# An antibody Fv against an acidic helix of prefoldin subunit 4

A glutamate on an acidic helix, touched by three residues of the starting antibody's CDR-H3, marks this site on probable prefoldin subunit 4 of *Caenorhabditis elegans*. All structures and binding changes here come from computation on predicted interfaces, not from measurement.

Target: MPEHTKVSAEDQALLNKFARSYQTQTQLKADVKEAKTLIDNINEASDEILLLDDEDSASIPCRIGSCFVHFNGDSLNEHLEGKKTTAEKVLSEKTSELDAISADMEQIKKVLYAKFGDQINLDAEE

Starting Fv: VH: QVQLVQSGAEVKKPGSSVKVSCKASGGTFEYYYIHWVRQAPGQGLEYLGYIDVRSGSTNYNEKFKGRVTITADKSTSTAYMELSSLRSEDTAVYYCARLSALLGINPATYWGQGTMVTVSS VL: DVVMTQSPLSLPVTLGQPASISCRSSQSLYDDFFGNYFYWFQQRPGQSPRRLIYKGSDRDSGVPDRFSGSGSGTDFTLKISRVEAEDVGVYYCMQSWELPYTFGQGTKLEIK

Backbone model:
Amino acid sequence: MPEHTKVSAEDQALLNKFARSYQTQTQLKADVKEAKTLIDNINEASDEILLLDDEDSASIPCRIGSCFVHFNGDSLNEHLEGKKTTAEKVLSEKTSELDAISADMEQIKKVLYAKFGDQINLDAEE
Amino acid sequence: QVQLVQSGAEVKKPGSSVKVSCKASGGTFEYYYIHWVRQAPGQGLEYLGYIDVRSGSTNYNEKFKGRVTITADKSTSTAYMELSSLRSEDTAVYYCARLSALLGINPATYWGQGTMVTVSS
Amino acid sequence: DVVMTQSPLSLPVTLGQPASISCRSSQSLYDDFFGNYFYWFQQRPGQSPRRLIYKGSDRDSGVPDRFSGSGSGTDFTLKISRVEAEDVGVYYCMQSWELPYTFGQGTKLEIK
Repeated sequence: MPEHTKVSAEDQALLNKFARSYQTQTQLKADVKEAKTLIDNINEASDEILLLDDEDSASIPCRIGSCFVHFNGDSLNEHLEGKKTTAEKVLSEKTSELDAISADMEQIKKVLYAKFGDQINLDAEE
Repeated sequence: QVQLVQSGAEVKKPGSSVKVSCKASGGTFEYYYIHWVRQAPGQGLEYLGYIDVRSGSTNYNEKFKGRVTITADKSTSTAYMELSSLRSEDTAVYYCARLSALLGINPATYWGQGTMVTVSS
Repeated sequence: DVVMTQSPLSLPVTLGQPASISCRSSQSLYDDFFGNYFYWFQQRPGQSPRRLIYKGSDRDSGVPDRFSGSGSGTDFTLKISRVEAEDVGVYYCMQSWELPYTFGQGTKLEIK
């Protein structure tokens, strides 16, 4: 290792892949957090519908795209359950992607540390 | 119509704990999310976490790393926030709030009057 | 965490004149169903915060119509068309896009 301190093209490619993977991992962590918050917000909205009096629950205006759609309490709950199912699917997909890229990054670390030892540090602050 | 009434001011020593209560009147407490926010003297607002009263589920700001515990008692319509291992920088007014109308489903929001917690040696 | 940046932090205004406060989030707060996860709060001296605006532009019940919110996504503005003495206080923006919910630094409005 000390006698061969030169970084090959293959080594540079692994370093670049690790850096790209780190950026992707950071975005996936944010996406997971966002999906969890959306699910919590939907659950809170569903409970708030139950707190509305009869007058308010008869017509609840909600924006969808450029249009207003008026819901009653029951139809809004049904729509929110649909949004929740979609958000749960996104959460599952992003969590699986996060697990996969984290495993890939650990494998890249093993290869680079085996070659460069303590000449590199891929354990940036987390 | 809904009111959130908090417990009174407290003076605490570093390393101790404080438990602030937030009693709700009006509405159906079981369906509330109760949020906790604090404000150090002369400073802005800082979010601590919430409890979903119906399920008992909580979510905490990671900044506090297990020093915050939020609970609710449905039988008394009261939420609690406990902050442990107090430090001088925890000196603040602590608010409970019903922020559920943030999504615009229920337009009403309510804040407690605030509880001053002073941490001094 | 989503960073909320307010400007100005200090806002001296002549009574009866307009005021404008800006808030920028570090990421978009817009959802095509729920709208903007963005809010304006007012805190008068010695009082608890009070919500003025939700979804970026919707005024709470009981809030005077001289208060208006505008903007979407990352850039939001609170306007007061004619400042009154009772408007003195600190104004905070807040996001509920992701936990922990975060606030802007606050804008202190004073009558000069």

Binder residues carry H: (heavy) or L: (light) and are numbered sequentially along each chain. Target residues, such as that glutamate, E48, have no prefix. Each trial mutates the baseline, the best design so far.

## The heavy chain along the acidic helix

Trial 1 makes H:I105G, removing a side chain that rests on E48 and I49. The model reports impaired binding. It finds no reliable pose, so the starting design may depend on this packing.

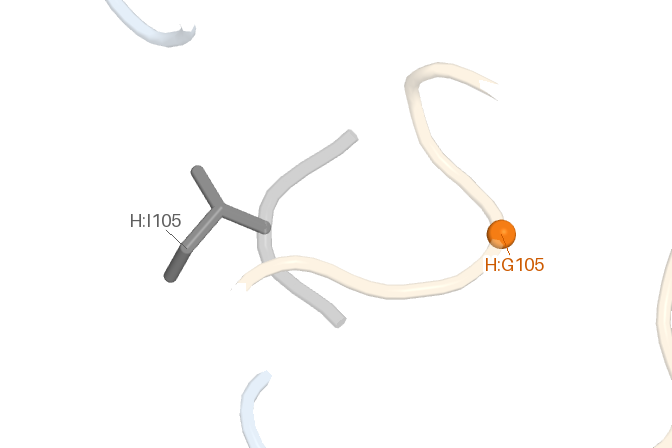
H:I105G, with the old binder overlaid on the new pose (old side chain gray, new orange); target residues, blue in the close-ups, are too distant to be drawn. In every panel, a dashed line is a polar contact in that particular model; some don't hold up in repeat predictions, and the text doesn't count them.

Trial 2 pairs H:R54N, at a salt bridge to D47, with H:I105H, at the contact with E48 and I49. Predicted binding is worse than the baseline's. The pose is uncertain, and either the lost charge or the altered packing could be responsible.

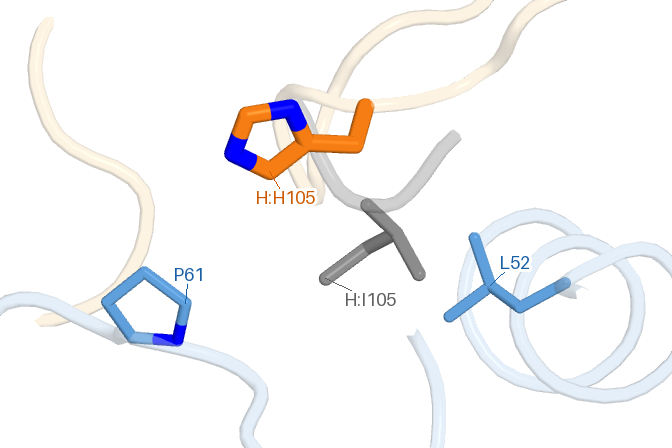
H:I105H near L52 and P61, with the old binder overlaid on the new pose.

Trial 3 combines H:Y33R, where tyrosine lies against N43 and E44, with H:S57G, where serine has no stable contact. Predicted binding improves slightly, and both mutations are carried forward. H:R33 forms salt bridges with D40 and E44 and hydrogen-bonds to the D40 backbone. Charge complementarity is a plausible cause, although the mutations are not tested separately.

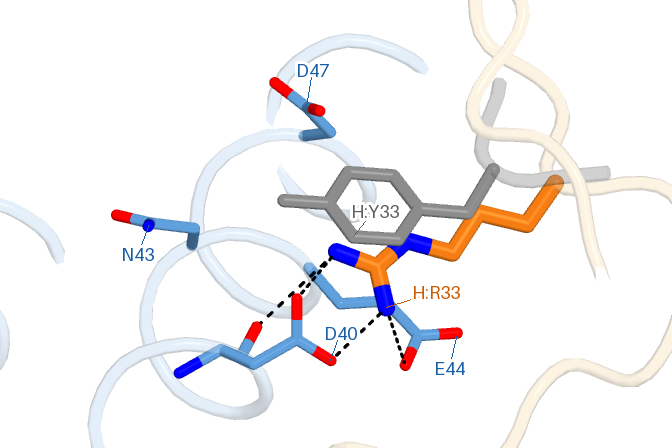
H:Y33R with D40, N43, E44 and D47.

## The helix and the neighbouring hydrophobic patch

Trial 4 makes H:T28Y, H:L103K and L:W97K. H:T28 grazes L51, H:L103 contacts A45, E48, I49 and L76, and L:W97 lies on E34. Against the baseline, the variant likely loses on predicted binding. No dependable pose emerges; lysine may suit the largely nonpolar surroundings of H:L103 poorly.

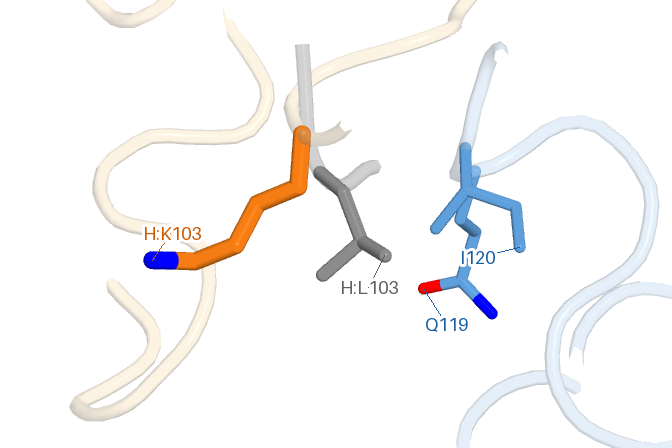
H:L103K near Q119 and I120, with the old binder overlaid on the new pose.

Trial 5 makes H:D52E and L:F33E. H:D52 sits near the like-charged D47, while L:F33 nestles among C62, I64, F71, L76, H79, L80 and K83. The model reports greatly impaired binding. The pose is unresolved, but a carboxylate is probably costly in this mostly hydrophobic patch.

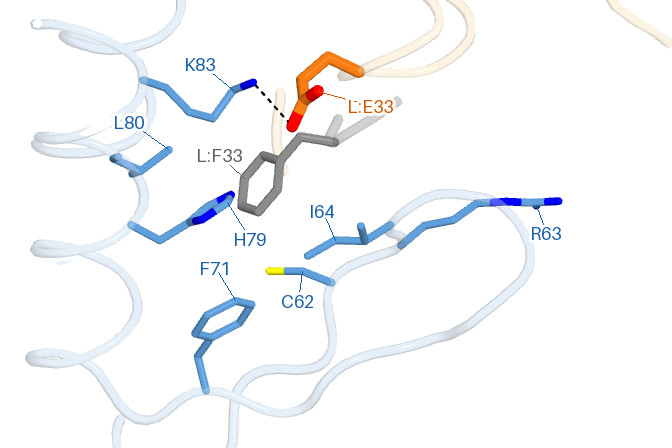
L:F33E with C62, R63, I64, F71, H79, L80 and K83.

## The helix from D40 to E48

Trial 6 makes H:R33N, H:S55D and H:L102P. H:R33 bridges D40 and E44, H:S55 has no lasting contact, and H:L102 touches N41 while its backbone hydrogen-bonds to E48. Predicted binding is far worse than the baseline's. The model cannot place the binder reliably. Asparagine lacks the charge and proline the backbone NH, so two attachments may fail together.

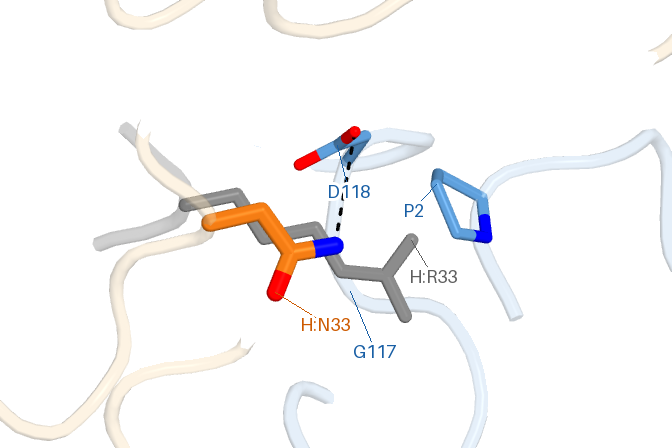
H:R33N near P2, G117 and D118, with the old binder overlaid on the new pose.

Trial 7 revisits those two attachments with H:R33N and H:L102G, adding H:Y32L at a marginal contact with L51. Computed binding worsens sharply. Again no pose is secure, and the shared loss of arginine is a reasonable suspect.

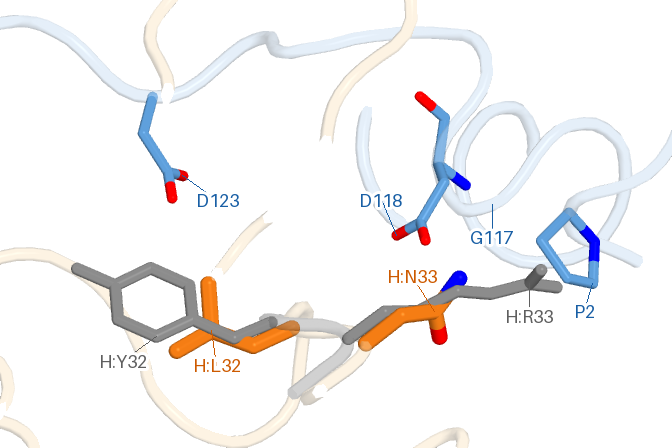
H:R33N and H:Y32L near P2, G117, D118 and D123, with the old binder overlaid on the new pose.

Trial 8 pairs H:L102Y, beside N41, with L:E98Y, at a salt bridge to K33. The pair likely loses to the baseline on modelled binding. H:Y102 keeps the E48 bond and adds one to N41, while L:Y98 lies on E34. Losing the K33 bridge may outweigh these gains.

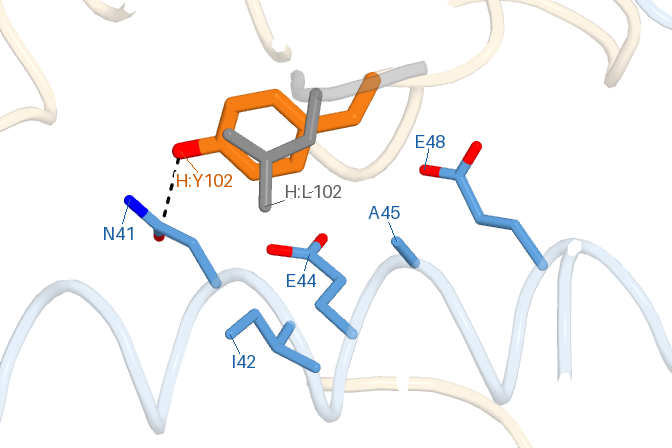
H:L102Y with N41, I42, E44, A45 and E48.

Trial 9 makes H:R54A, H:I105L and L:S96T. H:R54 pairs with D47, H:I105 now rests on L52 and I60, and L:S96 brushes N41. The model indicates impaired binding. H:L105 additionally reaches E48 and I49, but the other two positions lose contact. The extra packing apparently cannot replace the D47 salt bridge.

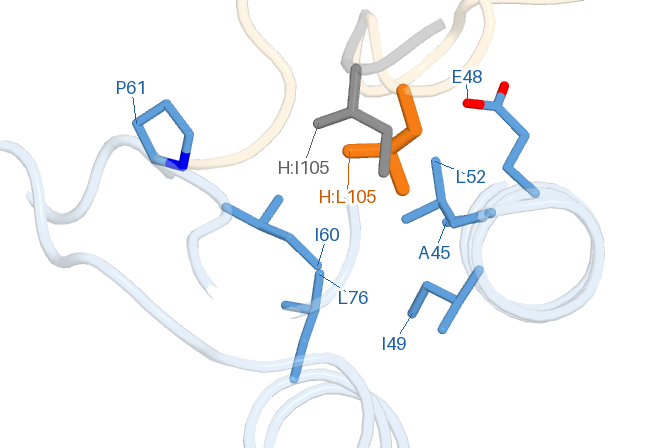
H:I105L with A45, E48, I49, L52, I60, P61 and L76.

## The CDR-L1 and CDR-H3 contacts

Trial 10 combines L:D32L, at a salt bridge to K83, with L:F33T, in the hydrophobic patch. Predicted binding falls below the baseline's. The pose is uncertain; threonine may be too small to replace the ring, and leucine cannot pair with K83.

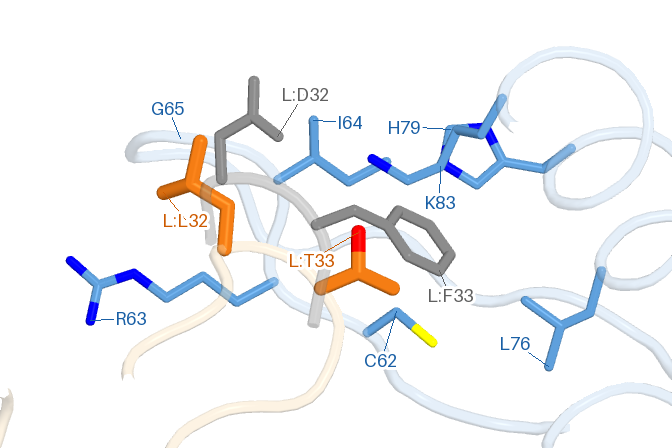
L:F33T and L:D32L with C62, R63, I64, G65, L76, H79 and K83.

Trial 11 tests H:L102G alone, at the residue that touches N41 and bonds to E48. Modelled binding worsens. No firm pose results. Glycine retains a backbone NH, which suggests that side-chain packing or loop stiffness also matters.

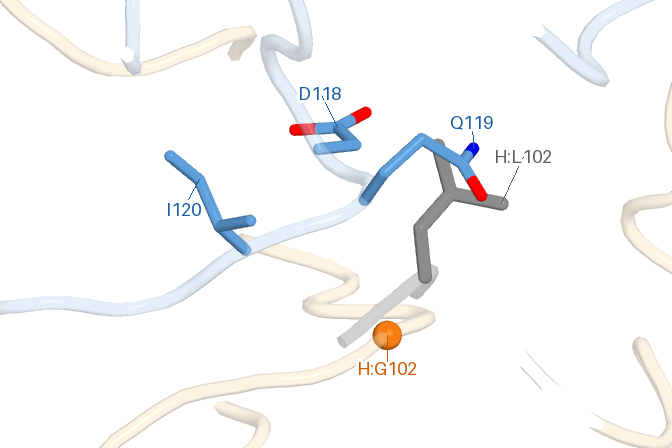
H:L102G near D118, Q119 and I120, with the old binder overlaid on the new pose.

Trial 12 repeats H:I105G on the current baseline, where isoleucine contacts L52 and I60. The mutation likely wins on predicted binding and is kept. H:G105 has no stable contact, but H:Y32 gains L51, H:L102 gains E44, and L:Y30 hydrogen-bonds to R63. Removing bulk may let the loops settle. The contrast with trial 1 shows a dependence on background, which now includes H:Y33R and H:S57G.

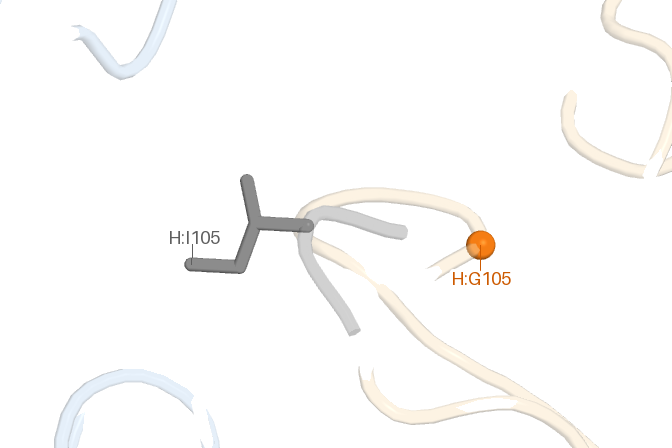
H:I105G, with the old binder overlaid on the new pose and no target residue near enough to draw.

## The carboxylates D40, E44 and D47

Trial 13 makes H:R33V, at the bridges to D40 and E44, and H:D52Y, next to D47. The model reports severely impaired binding. It offers no trustworthy pose. Any relief of repulsion at D47 is probably outweighed by the lost positive charge or the added bulk.

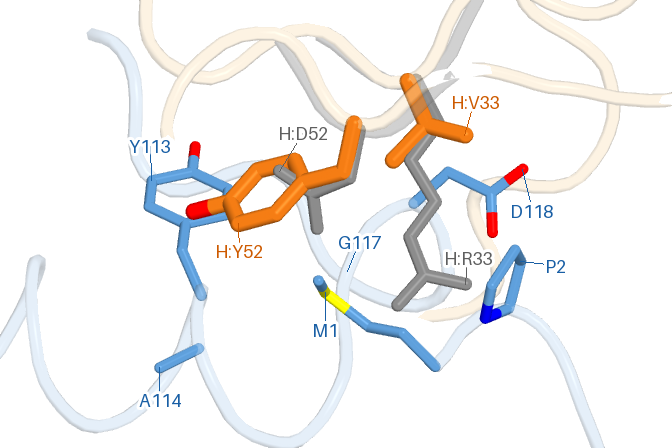
H:R33V and H:D52Y near M1, P2, Y113, A114, G117 and D118, with the old binder overlaid on the new pose.

Trial 14 makes H:R33Y, H:R54A and H:T109A. The arginines together pair with D40, E44 and D47, whereas H:T109 has no regular partner. Predicted binding is far worse than the baseline's. H:Y33 lies against E44 and D47 and bonds to the E44 backbone, while neither alanine holds a contact. Neutral contacts seem a poor substitute for the salt bridges.

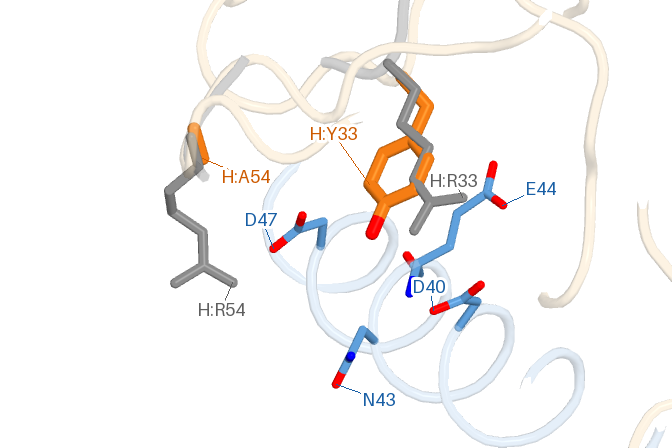
H:R33Y and H:R54A with D40, N43, E44 and D47.

## The surroundings of E48 and K83

Trial 15 makes H:A101K, H:P107M and L:Y37H. H:A101 grazes E48, H:P107 rests on L51, and L:Y37 hydrogen-bonds to N41. Computed binding improves, and all three enter the baseline. H:K101 forms a salt bridge with E44 and bonds through its backbone to E48, and H:M107 spreads over E48, L51 and L52. L:H37 scarcely reaches N41, and two hydrogen bonds to D40 disappear. The heavy-chain mutations plausibly supply the gain, but none is isolated.

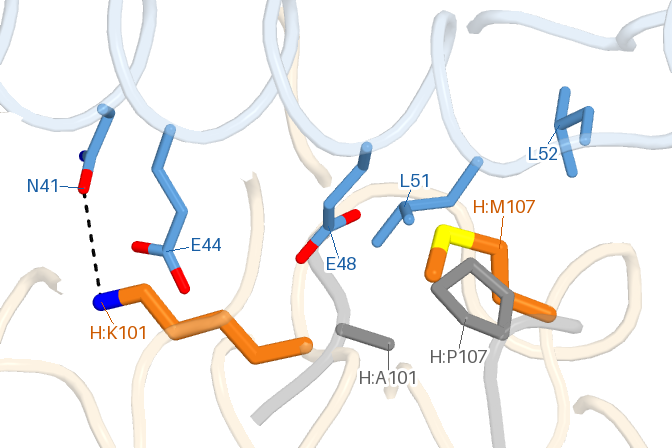
H:A101K and H:P107M with N41, E44, E48, L51 and L52.

Trial 16 makes H:R33K, H:L102H and H:L103K. The arginine bridges D40 and E44; the leucines cover N41, E44, A45, E48 and I49, and both backbones bond to E48. The variant likely loses to the baseline on predicted binding, by a wide margin. Its pose is unreliable. Polar replacements may spoil the leucine packing, and lysine may not span two carboxylates as arginine does.

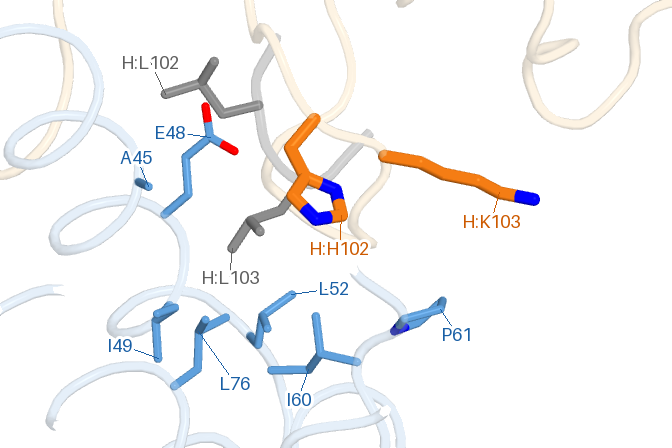
H:L102H and H:L103K with A45, E48, I49, L52, I60, P61 and L76.

Trial 17 pairs H:D52H, beside D47, with L:F33D, in the hydrophobic patch. The model indicates impaired binding. H:H52 hydrogen-bonds to D47 and L:D33 forms a salt bridge with K83, but most patch contacts vanish, and H:R33 trades D40 and E44 for D47. The new polar contacts probably fail to repay those losses.

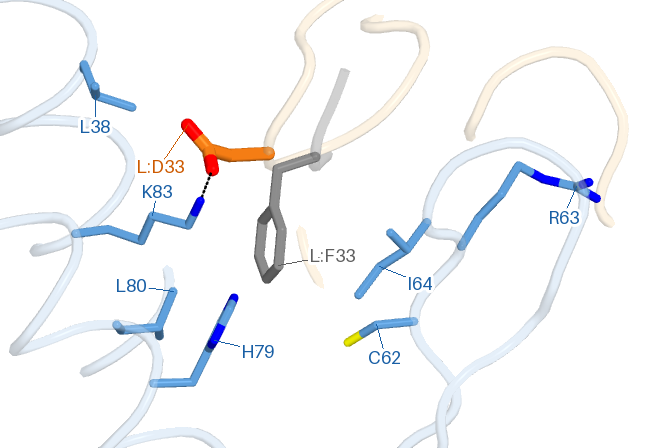
L:F33D with L38, C62, R63, I64, H79, L80 and K83.

## The whole interface

The best design comes from trial 15 and carries H:Y33R, H:S57G, H:A101K, H:I105G, H:P107M and L:Y37H. Its predicted binding is far better than the starting design's, with moderate confidence in the modelled interface.

Final Fv: VH: QVQLVQSGAEVKKPGSSVKVSCKASGGTFEYYRIHWVRQAPGQGLEYLGYIDVRSGGTNYNEKFKGRVTITADKSTSTAYMELSSLRSEDTAVYYCARLSKLLGGNMATYWGQGTMVTVSS VL: DVVMTQSPLSLPVTLGQPASISCRSSQSLYDDFFGNHFYWFQQRPGQSPRRLIYKGSDRDSGVPDRFSGSGSGTDFTLKISRVEAEDVGVYYCMQSWELPYTFGQGTKLEIK

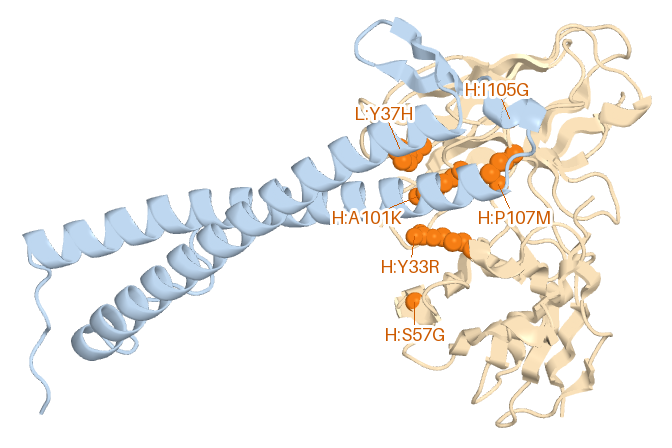
The final complex, with the target pale blue, the binder pale orange and side chains that differ from the start as orange spheres.

The predictions favor positive side chains facing the acidic helix: H:R33 at D40 and E44, H:R54 at D47, and H:K101 at E44. They favor leucines at H:102 and H:103, which pack against the helix while their backbones bond to E48, and an aromatic ring at L:33 for the patch around I64, L76 and L80. Methionine at H:107, over L51 and L52, and glutamate at L:98, opposite K33, also appear suitable. Glycine at H:105 helps only in the later background.

Most of these preferences are inferred from combined mutations. Within that limit, the predictions argue against removing the arginines, replacing the paired leucines with glycine, proline or polar residues, and putting a small or acidic side chain at L:33. Even on this acidic target, positive charge seems useful where it meets a carboxylate without displacing hydrophobic packing.